# A minibinder against Protease I

The starting design is a 73-residue minibinder with three helices, and modelling cannot say with confidence how it sits on its target, Protease I. All structures and binding outcomes here are computed rather than measured.

Target sequence: MGGIVLKALILSADNFEDQELFYPFNRLKEEGIIVKVASLKQGIITGEYGYSINVDMTFNEVDPKDFDILILPGGKAPEKVRLEEKALEIARHFFRENKLVGAICHGGQTLISAGVIEGRKATCYIGIRDDMKCAGVLYEDKEVVVDGNLITSRHPRDLYAFGRELVKKIHKLL

Starting design: QDEDLTEDEQVEAWSEFYDRTYAALDKTDDKAVKKAIMEIAFEVAAEYPFNPRRFVLEVDAALEELERERRRQ

A model of the two together, with the target as the first chain:
């Protein structure tokens, strides 16, 4: 393989939505991308439906310069992730550097807390629509919204569209 | 395999797969049953990643079998 090997970082925690983490995890690996999962602590995180994954590094161990793609799955996990200052700094790095960010469902909560979403076009889980709007998001109710480096979707039923747009961006980086 | 479907057809088939999976999850409050349903969905998706119509058929069959087994208990 004579080209660049891209690296993706997933920020999550216990009670993530299982498909919203594992679908992009597997989809990116199919593209030959190295995928790492970061969380609050070393060990295992377990999704809302009981499917588990090993944590590769804590948020504090992450150097965001090492990564090309950021993925923010939903579920209840973003309520914990958004409280971690290092996770917010990682998100800020990606927006400052115009690096690819995918967020789905409640994943936008972390972007609100990071203060990077004002003025952006995006979608989200319907239950946080008003939060996104109050943060200055130009909300669209669509299965996927692409705004430059930011790709957003609403819930697991939108995952294929989310993955499609993510892969299109990735192919432009390769 | 995946060359049999257009991009739009793949989107539709994957959307249907997720719709059926989450509809099944919504029918129960039992966490053990929810985990079993999700595990079936993961196994089907892993086996047929580029043939979404086959996903739908396999998910339906597996969910029907799970429902029959639950009724016996």
């Amino acid at each position: 393989m004579g080209g660049i090997v891209l690296k993706a970082l997933i920020l999550s925690a216990d009670n993530f939505e299982d498909q919203e983490l594992f679908y992009p995890f597997n989809r990116l690996k199919e593209e030959g991308i190295i995928v790492k999962v970061a969380s609050l602590k070393q060990g295992i995180i377990t999704g809302e439906y009981g499917y588990s994954i090993n944590v590769d590094m804590t948020f504090n161990e992450v150097d965001p310069k090492d990564f090309d793609i950021l993925i923010l799955p939903g579920g209840k996990a973003p309520e914990k992730v958004r409280l971690e200052e290092k996770a917010l700094e990682i998100a800020r790095h990606f927006f400052r550097e115009n690096k690819l960010v995918g967020a789905i469902c409640h994943g936008g909560q972390t972007l609100i807390s990071a203060g990077v979403i004002e003025g952006r076009k995006a979608t989200c889980y319907i239950g946080i629509r008003d939060d996104m709007k109050c943060a200055g998001v130009l909300y669209e109710d669509k299965e996927v919204v692409v705004d430059g480096n930011l790709i957003t979707s609403r819930h697991p039923r939108d995952l294929y569209a989310f993955g499609r747009e993510l892969v299109k961006k990735i192919h432009k980086l390769l | 395999q995946d060359e049999d479907l257009t991009e739009d057809e793949q989107v539709e088939a994957w959307s249907e797969f997720y719709d059926r999976t989450y509809a099944a999850l919504d029918k129960t409050d039992d966490k053990a049953v929810k985990k079993a349903i999700m595990e079936i969905a993961f196994e089907v998706a892993a086996e047929y990643p580029f043939n979404p119509r086959r996903f739908v058929l396999e998910v339906d069959a597996a969910l029907e079998e799970l429902e029959r087994e639950r009724r016996r208990q």

## 1. E39D/A45E

Is predicted binding lost with E39D/A45E? No, it's gained, and this mutant becomes the running best.

The binder now has a defined placement. On helix 2, Asp39 lies against target Tyr51 and hydrogen-bonds to it, while Glu45 hydrogen-bonds to target Gln19. Carboxylates are good acceptors for such polar partners, though either swap could account for the gain.

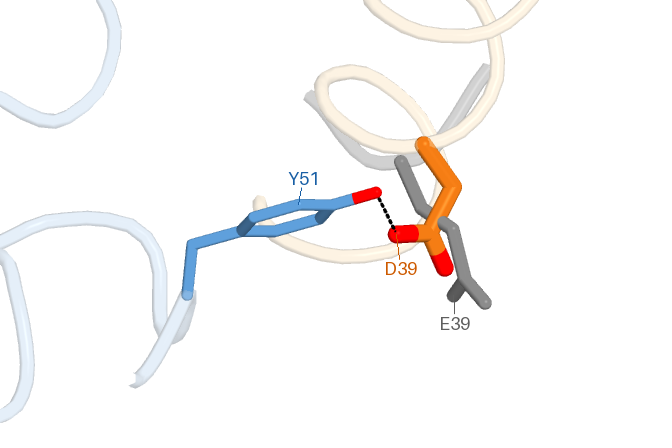
E39D beside target Tyr51, with the old side chain gray, the new one orange and the target's residues blue. Dashes in these pictures mark polar contacts in a single prediction; the discussion ignores those that don't recur across predictions.

## 2. E45N

Is E45N predicted to be a gain-of-affinity swap? No, it reduces modelled affinity, so Glu45 stays.

Binder Glu45 hydrogen-bonds to target Gln19, whereas the Asn45 mutant cannot be placed reliably. Asparagine also forms hydrogen bonds, but may be too short to reach the target from here.

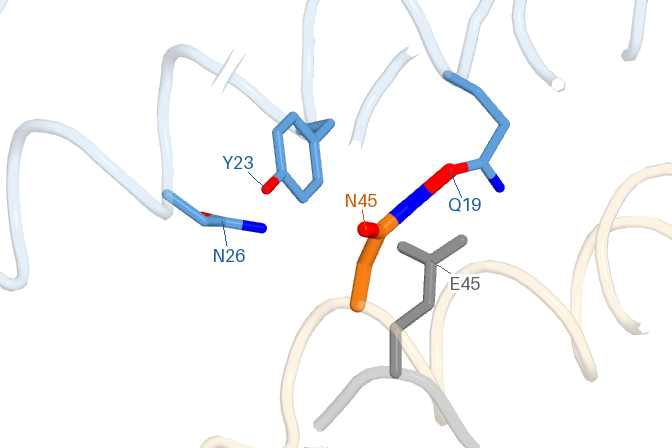
E45N with target Gln19, Tyr23 and Asn26.

## 3. D19L/F42L

What's the predicted binding outcome of D19L/F42L? A large reduction, and neither swap is kept.

On helix 1, Asp19 forms a salt bridge with target Arg157. On helix 2, Phe42 nestles against target Asp18, Gln19, Phe22 and Tyr51. Leucine supplies neither the charge nor the ring, and either loss could explain why the mutant's placement is uncertain.

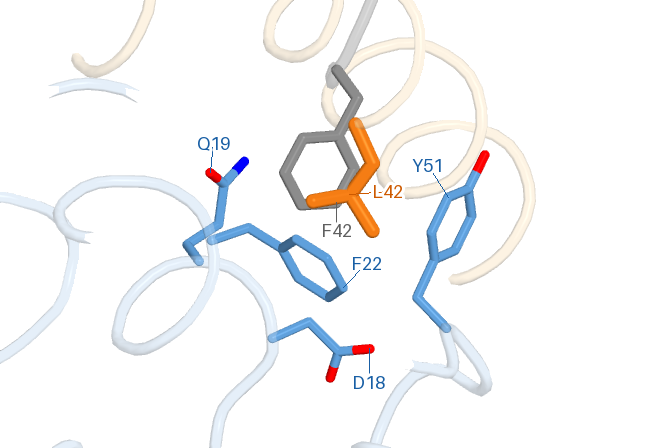
F42L among target Asp18, Gln19, Phe22 and Tyr51.

## 4. Q1G/Y48A

If we introduce Q1G/Y48A, does predicted binding go down? No, it goes up, and both swaps join the running best.

Both positions lie in binder loops. Neither Gln1 nor Gly1 holds a target contact. Tyr48 only grazes target Glu30, and Ala48 has no lasting partner. The contacts don't explain the gain.

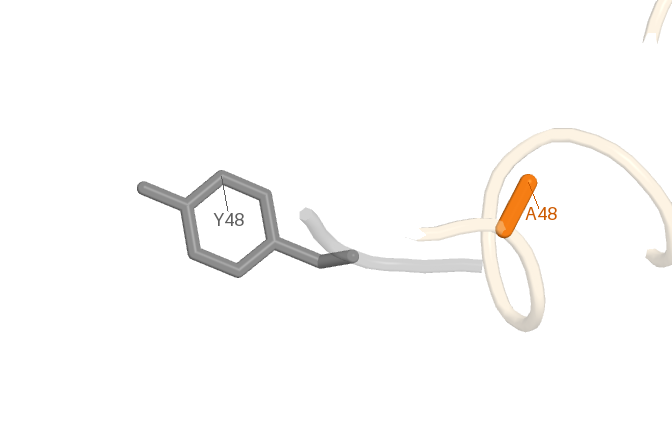
Y48A, with the old binder laid onto the new pose and no target residue near enough to draw.

## 5. M38I/E45A

Does M38I/E45A leave predicted binding intact? No, it impairs it severely, and the running best stands.

On helix 2, Met38 rests against target Gln19, Tyr49 and Tyr51, and Glu45 hydrogen-bonds to the same Gln19. The mutant has no dependable placement. Branched isoleucine may fit less well than flexible methionine, and alanine's side chain cannot hydrogen-bond.

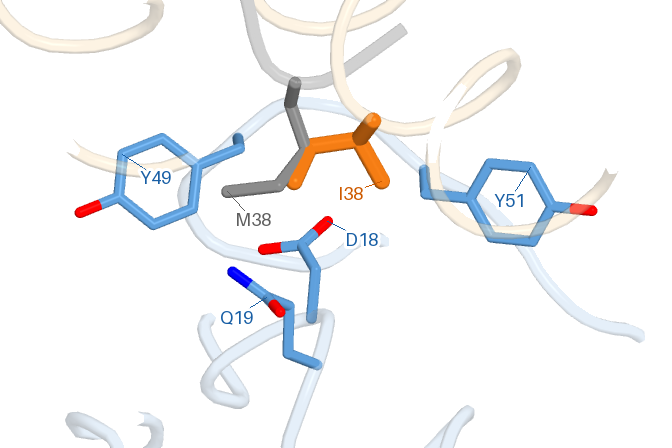
M38I with target Asp18, Gln19, Tyr49 and Tyr51.

## 6. Q10M/Y22F

Is modelled binding lost with Q10M/Y22F? Yes, it declines sharply, so both swaps are dropped.

On helix 1, Gln10 touches and hydrogen-bonds to target Tyr160. Binder Tyr22 hydrogen-bonds to target Glu17 and contacts Glu17, Gln19, Tyr49 and Pro156. Each swap removes a polar group, and either removal may be what leaves the binding mode unresolved.

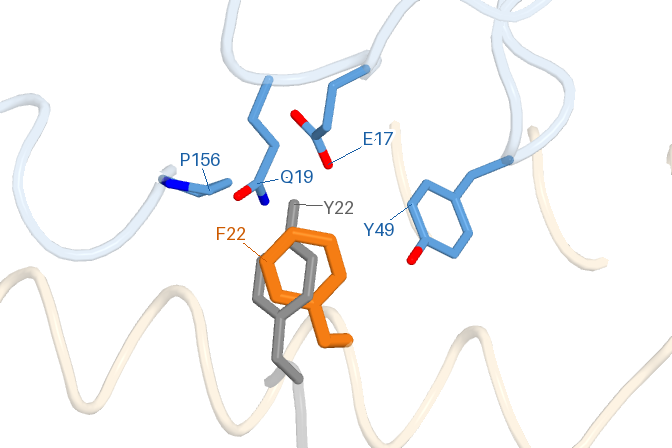
Y22F with target Glu17, Gln19, Tyr49 and Pro156.

## 7. Q10V/E45M

Does Q10V/E45M bring a predicted gain in affinity? No, it brings a reduction, and the mutant is set aside.

Binder Val10 still touches target Tyr160, and Met45 lies against target Gln19 and Tyr23, but both positions lose their hydrogen bonds. Elsewhere, binder Ser15 loses its bond to the backbone of target Arg157, and binder Tyr22 its packing against target Glu17. Nonpolar contact apparently fails to compensate.

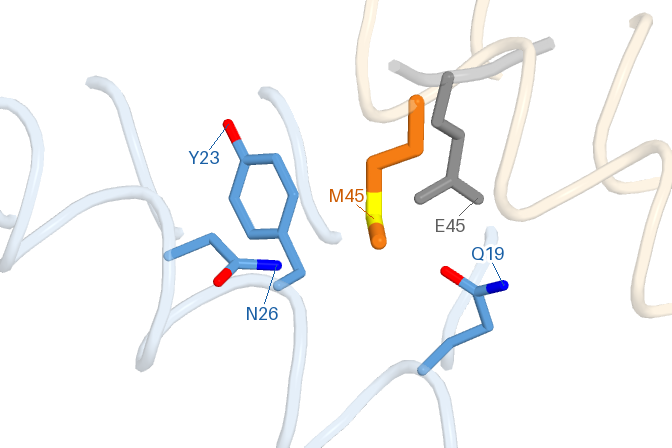
E45M near target Gln19, Tyr23 and Asn26.

## 8. S15W/Y18W

What's the computed binding outcome of S15W/Y18W? A steep reduction, leaving the running best unchanged.

On helix 1, Ser15 sits against target Arg157 and hydrogen-bonds to its backbone, while Tyr18 meets target Gln19, Pro156, Arg157 and Leu159. The mutant cannot be positioned with confidence, perhaps because tryptophan crowds one or both sites.

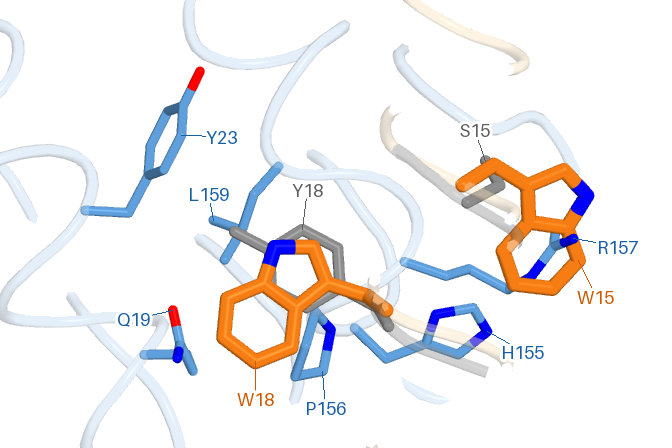
S15W/Y18W laid onto the earlier pose, near target Gln19, Pro156, Arg157 and Leu159.

## 9. F55A

If we introduce F55A, does modelled binding go down? No, it goes up by a wide margin, making this the running best.

Neither Phe55 nor Ala55, on helix 3, keeps contact with the target, so the contacts offer no explanation. Removing the ring might change how the binder's own helices pack.

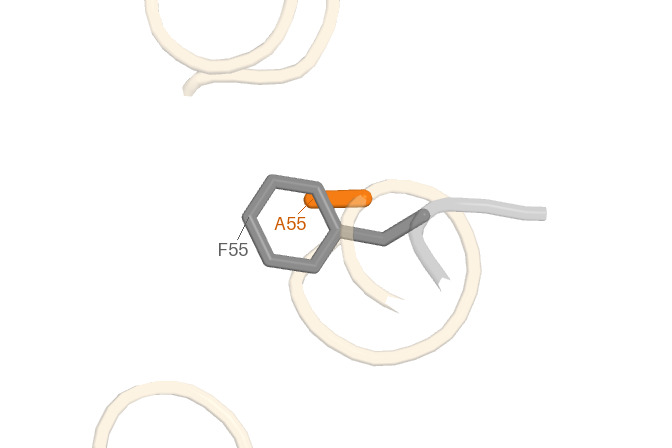
F55A, with no target residue close enough to draw.

## 10. E7D/L25E

Does E7D/L25E leave modelled binding intact? No, it greatly impairs it, and neither swap carries forward.

On helix 1, Glu7 leans on target Arg164 and Leu25 on target Tyr49. The mutant lacks a clear binding mode. Aspartate shortens the reach at 7, and glutamate puts a charge where a hydrophobic side chain meets a ring. Either could be costly.

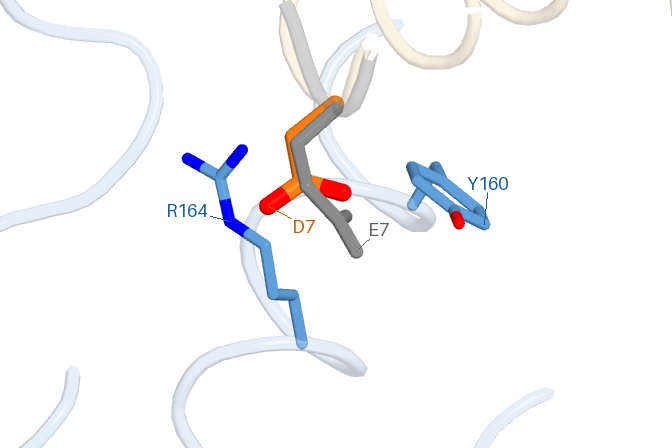
E7D laid onto the earlier pose, with target Tyr160 and Arg164.

## 11. K34I/F42T

Is predicted binding lost with K34I/F42T? Yes, it declines steeply, and the running best stays.

On helix 2, Lys34 lies along target Tyr49, and Phe42 covers the target patch that includes Phe22 and Tyr51. The mutant's placement is unreliable, possibly because small, polar threonine leaves that patch bare. This echoes F42L, but both Phe42 swaps come paired with another.

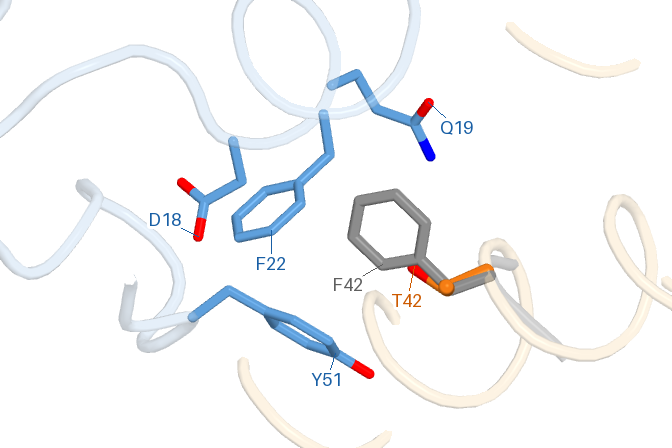
F42T laid onto the earlier pose, among target Asp18, Gln19, Phe22 and Tyr51.

## 12. Q10H/A41K

Is Q10H/A41K a gain-of-affinity mutant? No, predicted affinity falls sharply, and it is discarded.

Binder Gln10 hydrogen-bonds to target Tyr160, and Ala41, on helix 2, just brushes target Gln19. No convincing complex emerges after the swaps. Histidine may miss glutamine's bonding geometry, or the long, charged lysine may lack room.

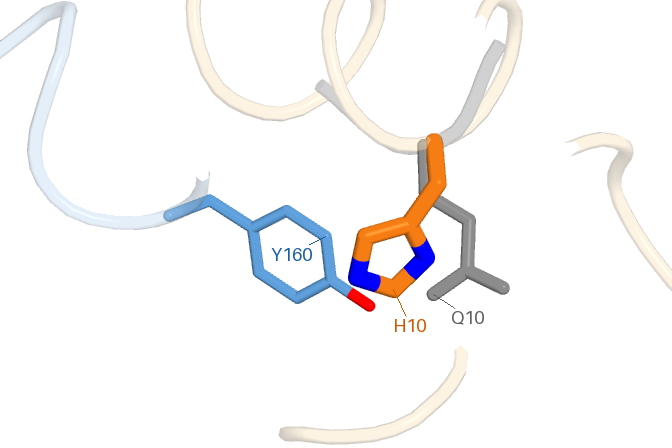
Q10H laid onto the earlier pose, beside target Tyr160.

## 13. S15A/L57R

What's the expected binding outcome of S15A/L57R? An improvement, and both swaps enter the running best.

Binder Ala15 stays against target Arg157 without serine's hydrogen bond, so that bond appears dispensable. Binder Glu7 trades its contact with target Arg164 for a hydrogen bond to target Tyr160. Position 57, on helix 3, has no steady target partner before or after, but could still contribute indirectly.

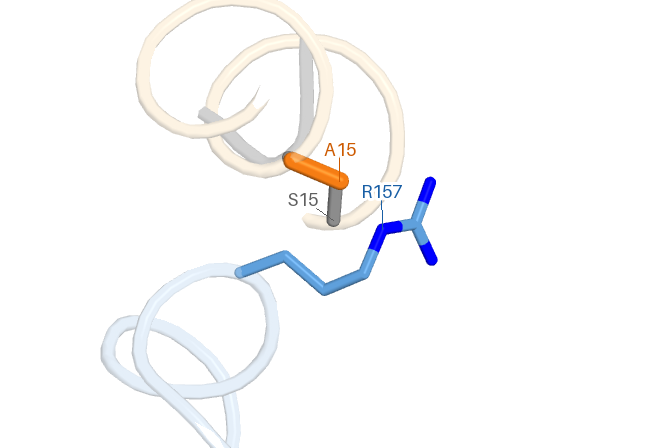
S15A beside target Arg157.

## 14. D8E/E64R

If we introduce D8E/E64R, does computed binding go down? No, it holds about steady, and the running best is unchanged.

Position 8 on helix 1 and position 64 on helix 3 make no lasting target contact in either design, which may be why even a charge reversal at 64 is tolerated.

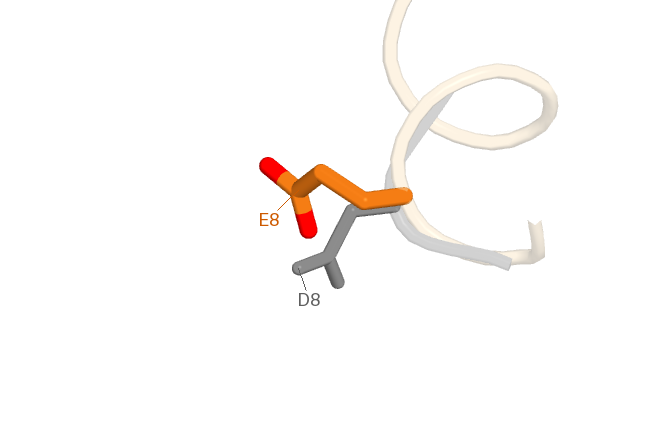
D8E, with no target residue within drawing range.

## 15. A15G/M38Q

Does A15G/M38Q leave expected binding intact? No, it impairs it badly, and both swaps are rejected.

Binder Ala15 touches target Arg157, and binder Met38 contacts target Gln19, Tyr49 and Tyr51. The mutant's position is uncertain. Glycine removes the methyl group and may loosen helix 1, while polar glutamine may suit the two tyrosines less well than methionine does.

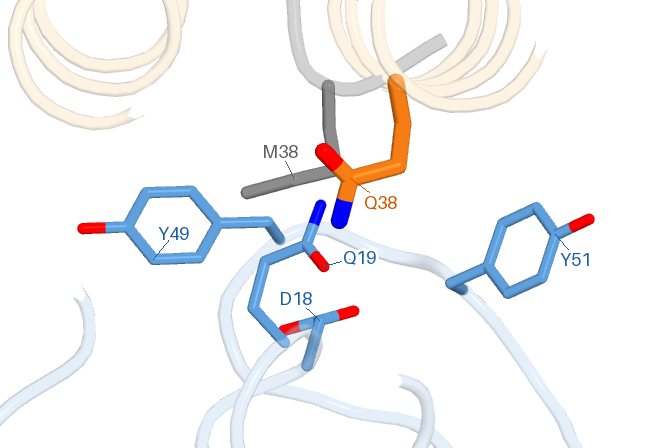
M38Q with target Asp18, Gln19, Tyr49 and Tyr51.

## 16. K34Q/E45H

Is computed binding lost with K34Q/E45H? No, it's roughly preserved, though the mutant does not replace the running best.

Binder Gln34 rests on target Tyr49 as lysine does. Binder His45 gives up the hydrogen bond to target Gln19 and only skims target Tyr23, while binder Phe42 loses touch with target Asp18. The bond from position 45 therefore seems inessential, at least alongside Gln34.

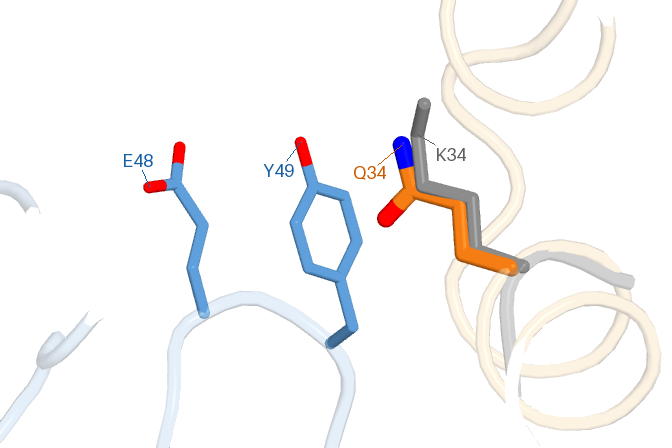
K34Q near target Glu48 and Tyr49.

## 17. A15D

Is A15D a gain-of-affinity swap? No, it greatly reduces predicted affinity, so Ala15 stays.

Where binder Ala15 lies against target Arg157, Asp15 brings a negative charge close to target Glu143. Binder Glu7 also loses its hydrogen bond to target Tyr160. Repulsion probably outweighs any attraction to the nearby arginine.

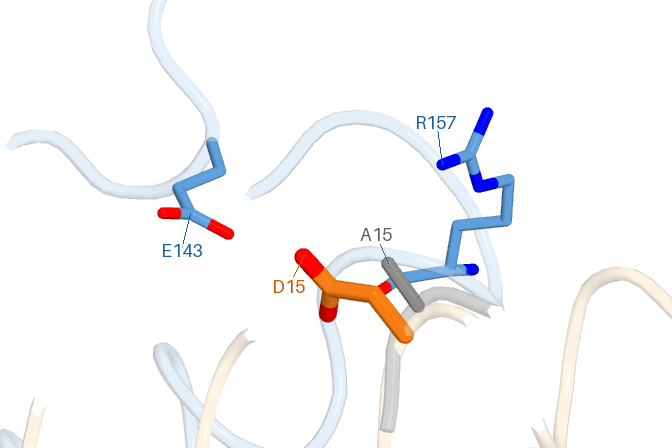
A15D with target Glu143 and Arg157.

## What this target wants from a binder

The overall best is mutant 13, which carries Q1G/S15A/E39D/A45E/Y48A/F55A/L57R. It has a confidently modelled interface and is predicted to bind far better than the start.

Final design: GDEDLTEDEQVEAWAEFYDRTYAALDKTDDKAVKKAIMDIAFEVEAEAPFNPRRAVREVDAALEELERERRRQ

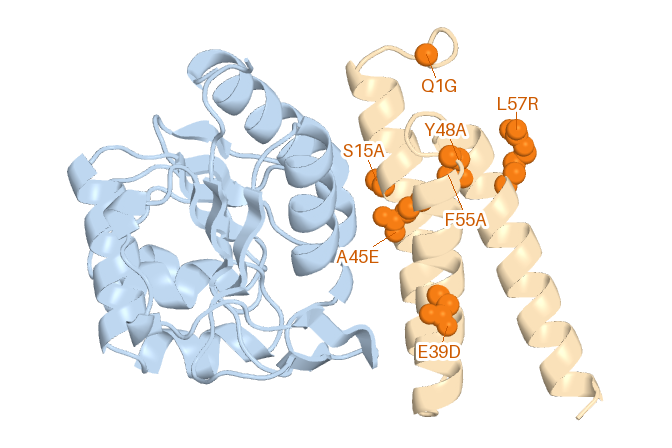
The final complex, with the target pale blue, the binder pale orange and side chains that differ from the start as orange spheres.

The predictions favor an interface carried by helices 1 and 2. On helix 1, Glu7, Gln10, Val11 and Trp14 gather around target Tyr160. A small, uncharged residue at 15 and an acidic Asp19 suit target Arg157. The binder's aromatic Tyr18 and Tyr22 cover target Gln19 and Pro156, with Tyr22 also hydrogen-bonding to target Glu17, and hydrophobic Leu25 meets target Tyr49.

On helix 2, they favor hydrophobic Met38 and Phe42 against target Gln19 and Tyr51, flanked by hydrogen bonds from binder Asp39 and Glu45. Glutamine at 34 and histidine at 45 are tolerated together. Away from the interface, alanine is strongly preferred to phenylalanine at binder position 55.

The clearest things to avoid in the binder are aspartate at 15 and asparagine at 45, each tested alone. The predictions also disfavor mutants that shrink Phe42, replace Met38, put a charge at 25, crowd positions 15 and 18, or strip polar groups from helix 1, though those lessons rest on paired swaps.